# Fitting a minibinder to a DPANN nucleotidyl transferase domain

The target was a polymerase nucleotidyl transferase domain-containing protein from the DPANN group, possibly just one domain of it: MEPVESRLLGVFYMNPMGQFHIRQIGRETGLDTKTVMKHLKNFARKGIVFRKKEKNSFPFYEANRHSALFRYGKTHALLEKIYESGLIGHLEKELEPKAIVLFGSVRKGTYHEKSDIDIFVQAKKRKMDLPYYEKKLKHRISLFFEESPQQLSRGLLQNIYNGIVLSGELEL

The starting design was a 72-residue minibinder: SYILLMMEIASAKSVKEIMKLIRKLMKKAKKLPKALKRYLKDVVNGLIDHNKESINLDDEDVEELKELVESN

The site was mostly helical. The binder's first helix ran past target residues Glu5, Leu9, Phe43 and Lys46, while its third helix lay along the target's Tyr72, His76, Leu79, Glu80 and Tyr83, reaching a strand at Ile164 and Leu166. All structures and binding effects here are computed estimates that would need confirming by experiment.

## Where the first and third helices met the target

In the methionine 7 to glutamine mutant, the predicted interaction was greatly weakened. Methionine had reached from the first helix to the target's Asn42, Phe43, Lys46, Ile48 and Leu69, but glutamine kept only Lys46 and Leu69. Its polar amide probably suited this greasy patch poorly. The starting design remained the baseline, the best design so far, on which each mutant was built.

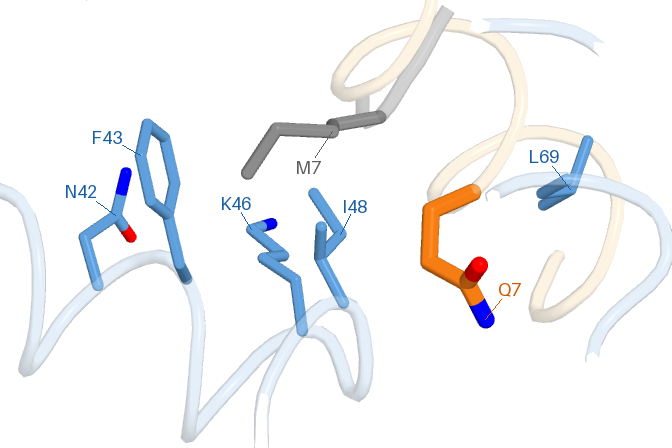
Methionine 7 to glutamine, with the old side chain gray, the new one orange, and target residues Asn42, Phe43, Lys46, Ile48 and Leu69 blue. Here and below, any dashes link polar atoms that lie close in one sampled model; the text counts only contacts that most of the models share.

My read on leucine 40 to lysine was a large loss in predicted affinity. Leucine had rested against the target's His76 from the third helix, and the mutant could not be placed reliably. Burying a charge there may have been costly.

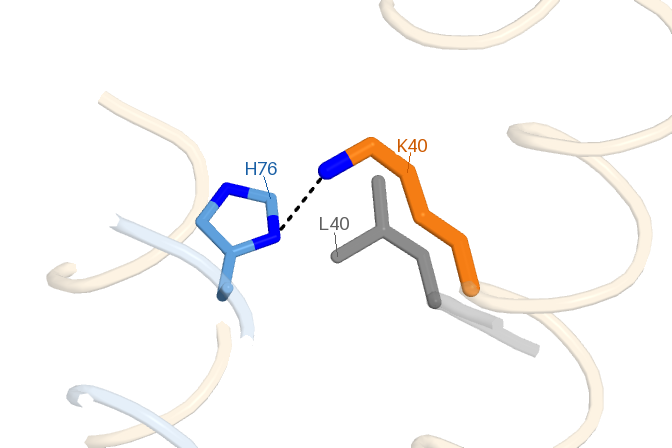
Leucine 40 to lysine, beside target His76.

On a quick pass, tyrosine 2 to phenylalanine with leucine 32 to arginine seemed to help modelled binding. Position 2 lost its hydroxyl but stayed against target His76. In the loop, where leucine had made no lasting contact, arginine formed a salt bridge with target Glu80. Binder Arg38 also gained a hydrogen bond to the backbone of target Val165. The salt bridge was a plausible contributor, though neither mutation was tested alone. Both entered the baseline.

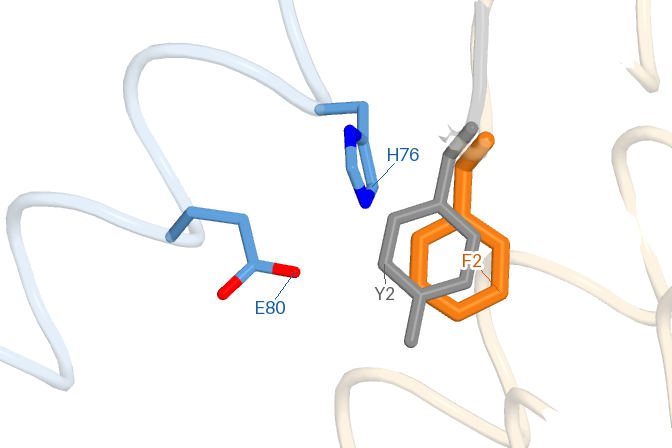
Tyrosine 2 to phenylalanine, with target His76 and Glu80.

The takeaway for proline 33 to threonine with tyrosine 39 to phenylalanine was that predicted binding deteriorated sharply. The loop proline had touched target Tyr83. Tyrosine had nestled among the target's Thr75, His76, Leu79 and Ile164, hydrogen bonding to the backbone of Tyr72. No dependable complex emerged, which could reflect a looser loop, the missing hydroxyl or both.

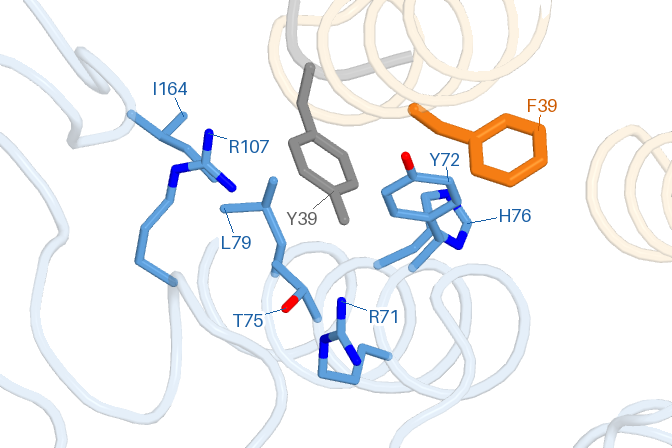
Tyrosine 39 to phenylalanine, overlaid on the baseline pose near target Tyr72, Thr75, His76, Leu79 and Ile164.

In the methionine 6 to valine mutant, the computed interaction was much weaker. Methionine had contacted the target's Tyr72 and His76, and the mutant's position was uncertain. Valine is shorter and less comfortable in a helix, and either could have mattered.

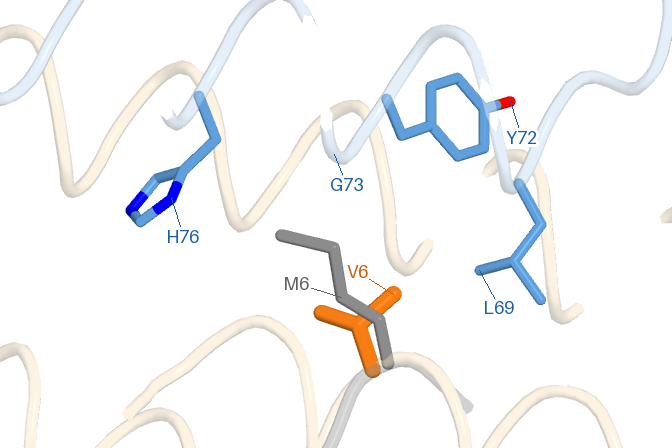
Methionine 6 to valine, overlaid on the baseline pose near target Leu69, Tyr72, Gly73 and His76.

I read phenylalanine 2 to leucine as a large drop in expected affinity. Leucine still touched target His76, although binder Ser1 lost a hydrogen bond to target Glu5. An aromatic ring may fit the histidine better, but the contacts did not fully explain the drop.

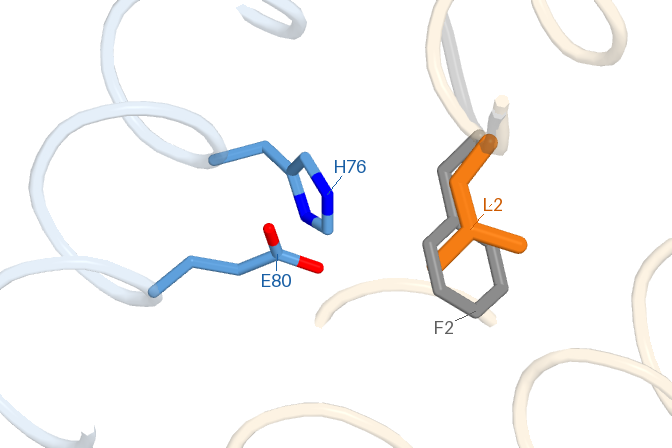
Phenylalanine 2 to leucine, with target His76 and Glu80.

At a glance, methionine 7 to asparagine with leucine 36 to arginine seemed to hurt predicted binding badly. Methionine had covered the target's Phe43, Lys46 and Ile48, and leucine its Leu79, Glu80 and Tyr83. The mutant found no convincing placement, plausibly because both hydrophobic contacts had turned polar.

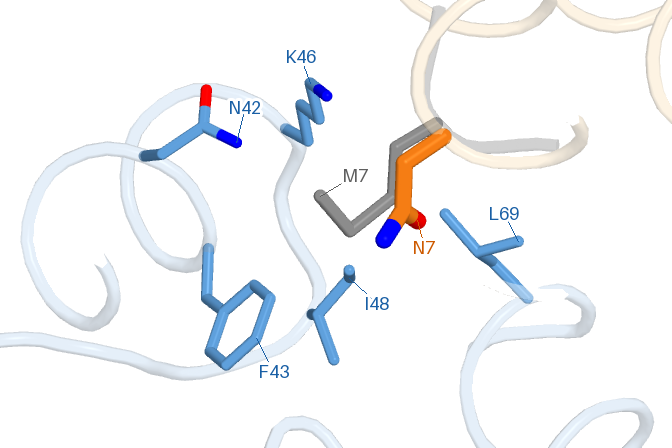
Methionine 7 to asparagine, with target Asn42, Phe43, Lys46, Ile48 and Leu69.

For serine 11 to tyrosine with leucine 47 to threonine, the takeaway was far poorer computed binding. Serine had hydrogen bonded to target Lys46, and leucine had leaned on target Tyr72. Without a trustworthy structure, added bulk at one site could not be separated from lost hydrophobic surface at the other.

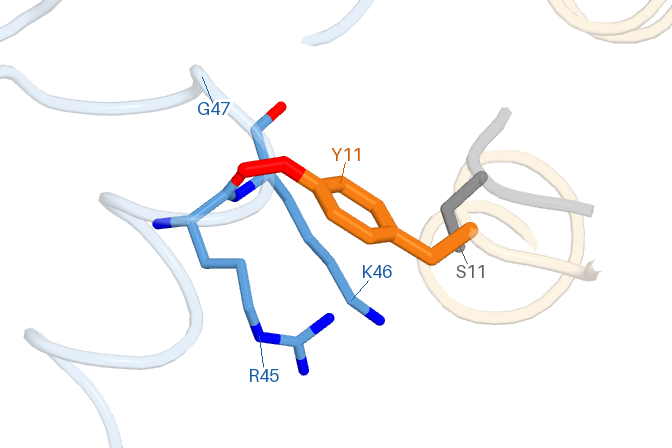
Serine 11 to tyrosine, with target Arg45, Lys46 and Gly47.

## Around target His76, Glu80 and Lys46

In the leucine 36 to histidine mutant, the modelled interaction was severely weakened. Histidine kept target Leu79 and gained a hydrogen bond to His76, but let go of Glu80 and Tyr83. Binder Ser1 and Arg38 also lost their hydrogen bonds. The new polar contact apparently could not replace leucine's fit.

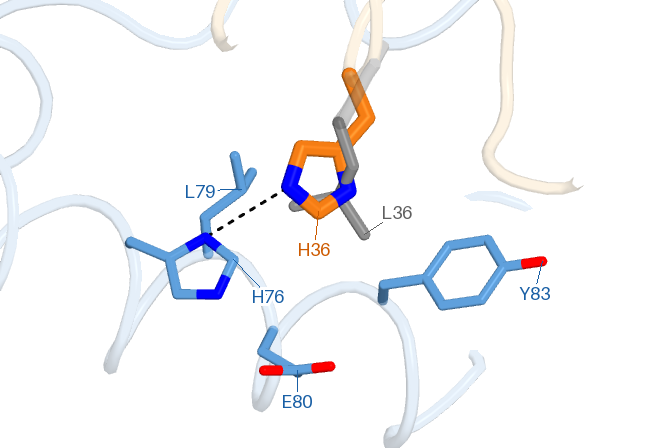
Leucine 36 to histidine, with target His76, Leu79, Glu80 and Tyr83.

My read on arginine 38 to aspartate with leucine 40 to phenylalanine was a loss in predicted affinity. Aspartate gave up arginine's hydrogen bond to the target's Val165 backbone. Phenylalanine stayed on target His76, but binder Met6 lost touch with that residue. Either mutation could have been responsible.

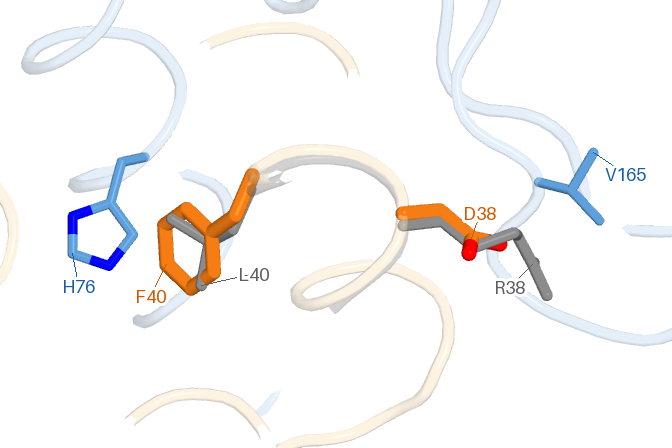
Arginine 38 to aspartate and leucine 40 to phenylalanine, with target His76 and Val165.

On a quick pass, glutamate 8 to phenylalanine with arginine 32 to leucine seemed very harmful to computed binding. The original side chains had formed salt bridges with the target's Lys46 and Glu80, respectively. With both gone, the binder had no well-defined position, suggesting that at least one charge pair mattered.

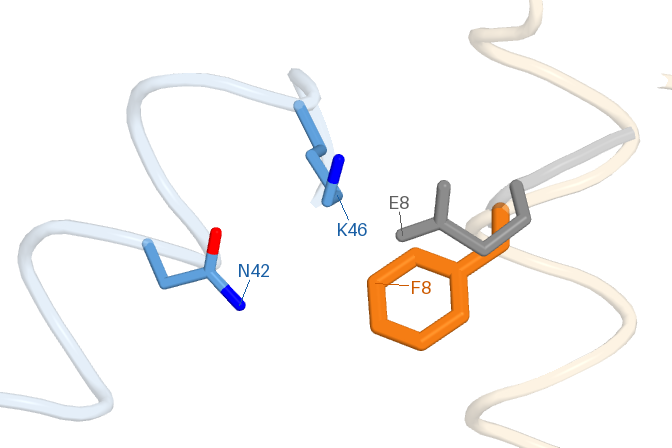
Glutamate 8 to phenylalanine, with target Asn42 and Lys46.

## The target's strand and the rim of the site

The takeaway for alanine 35 to arginine was a steep decline in predicted binding. Alanine, near the start of the third helix, had sat against the target's Tyr83 and Leu166. The mutant gave no reliable complex, perhaps because arginine was too large for that space.

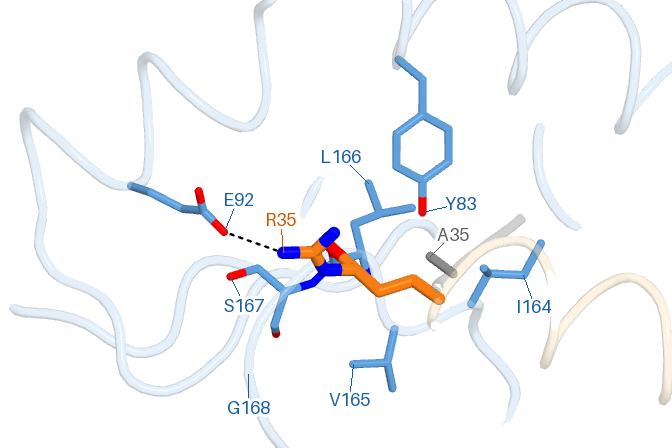
Alanine 35 to arginine, with target Tyr83, Glu92 and Ile164 through Gly168.

In the mutant combining phenylalanine 2 to tryptophan and leucine 36 to tryptophan, the predicted interaction was greatly weakened. Binder Trp2 kept target His76 and added a hydrogen bond to Glu80, while binder Trp36 traded target Glu80 for Leu166. Binder Ala35 came away from target Tyr83 and Leu166, so the larger rings may have made their contacts by disturbing the existing fit.

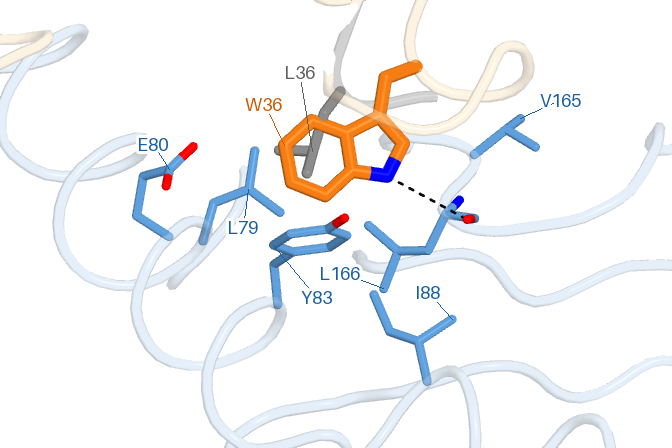
Leucine 36 to tryptophan, with the old binder overlaid on the new pose near target Leu79, Glu80, Tyr83 and Leu166.

I read alanine 10 to valine as a loss in modelled affinity. Alanine had only grazed target Leu69, and valine made fuller contact. However, binder Met7 lost target Ile48 and binder Ser1 lost its bond to target Glu5, as though the extra bulk had nudged the first helix.

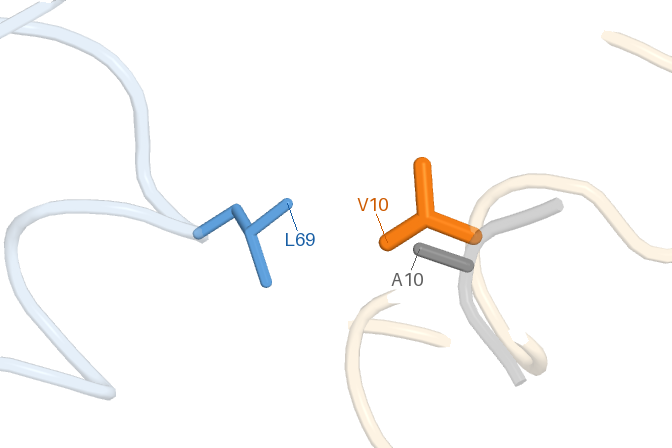
Alanine 10 to valine, beside target Leu69.

At a glance, alanine 35 to glycine seemed to help predicted binding. Alanine's packing against target Tyr83 and Leu166 gave way to a hydrogen bond between the glycine backbone and Tyr83. Binder Lys34 gained a bond to the backbone of target Gly168, while binder Ser1 and Arg38 lost theirs. Removing the methyl group may have allowed a closer approach, consistent with the arginine result at this position. Glycine joined the baseline.

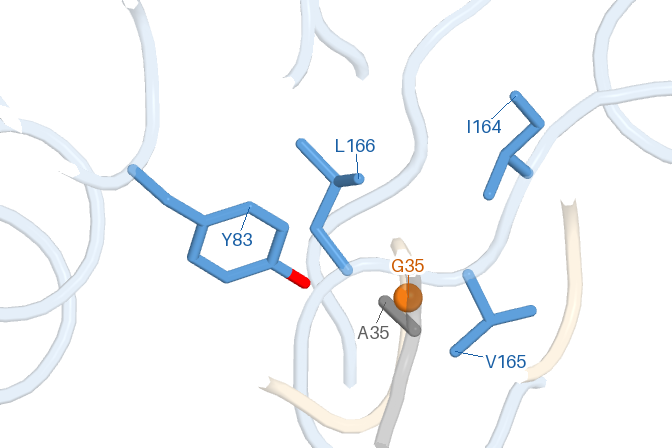
Alanine 35 to glycine, with target Tyr83, Ile164, Val165 and Leu166.

The takeaway for arginine 38 to glutamine with histidine 50 to glutamine was that computed binding held about steady. Neither third-helix residue had a persistent target contact in this baseline, and afterward Gln50 merely brushed target Ala68. The mutations were not kept.

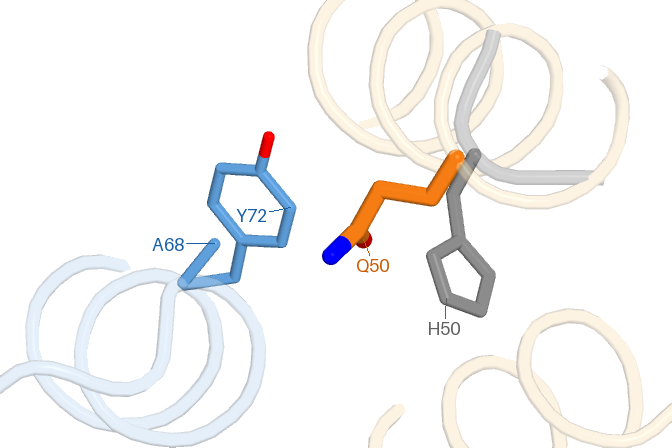
Histidine 50 to glutamine, with target Ala68 and Tyr72.

## The whole interface

The best design carried tyrosine 2 to phenylalanine, leucine 32 to arginine and alanine 35 to glycine. It fared far better than the start in the predictions, and its interface was modelled with confidence.

Its sequence was: SFILLMMEIASAKSVKEIMKLIRKLMKKAKKRPKGLKRYLKDVVNGLIDHNKESINLDDEDVEELKELVESN

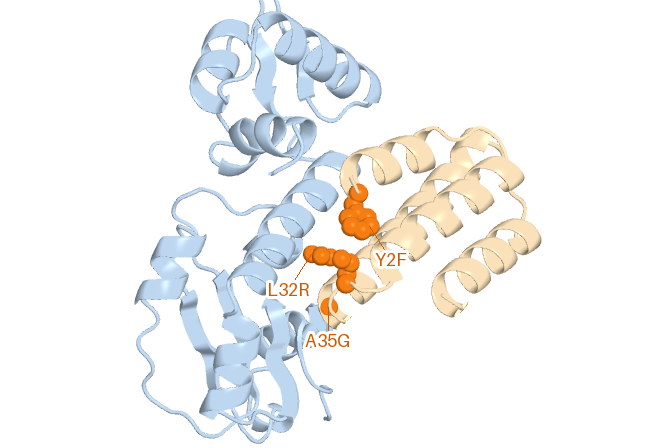
The final complex, with the target pale blue, the binder pale orange and side chains that differ from the start as orange spheres.

The predictions favored a hydrophobic center, with binder Phe2, Met6, Tyr39 and Leu40 around target His76, binder Leu36 against target Leu79 and Tyr83, and binder Met7 on target Phe43 and Ile48. Single mutations supported an aromatic ring at position 2, long nonpolar side chains at 6 and 7, and leucine over histidine at 36 and over lysine at 40. Binder Val43 and Leu47 covered target Tyr72, though their individual contributions, like that of binder Tyr39, were never isolated.

At the edges, the predictions favored glycine at 35 and, on the evidence of paired mutations, arginine at 32 facing target Glu80, with binder Glu8 and Ser11 near target Lys46. They argued against polar or charged replacements in the hydrophobic center, extra bulk at 10 or 35, and tryptophans at 2 and 36 together, even when such changes brought new contacts.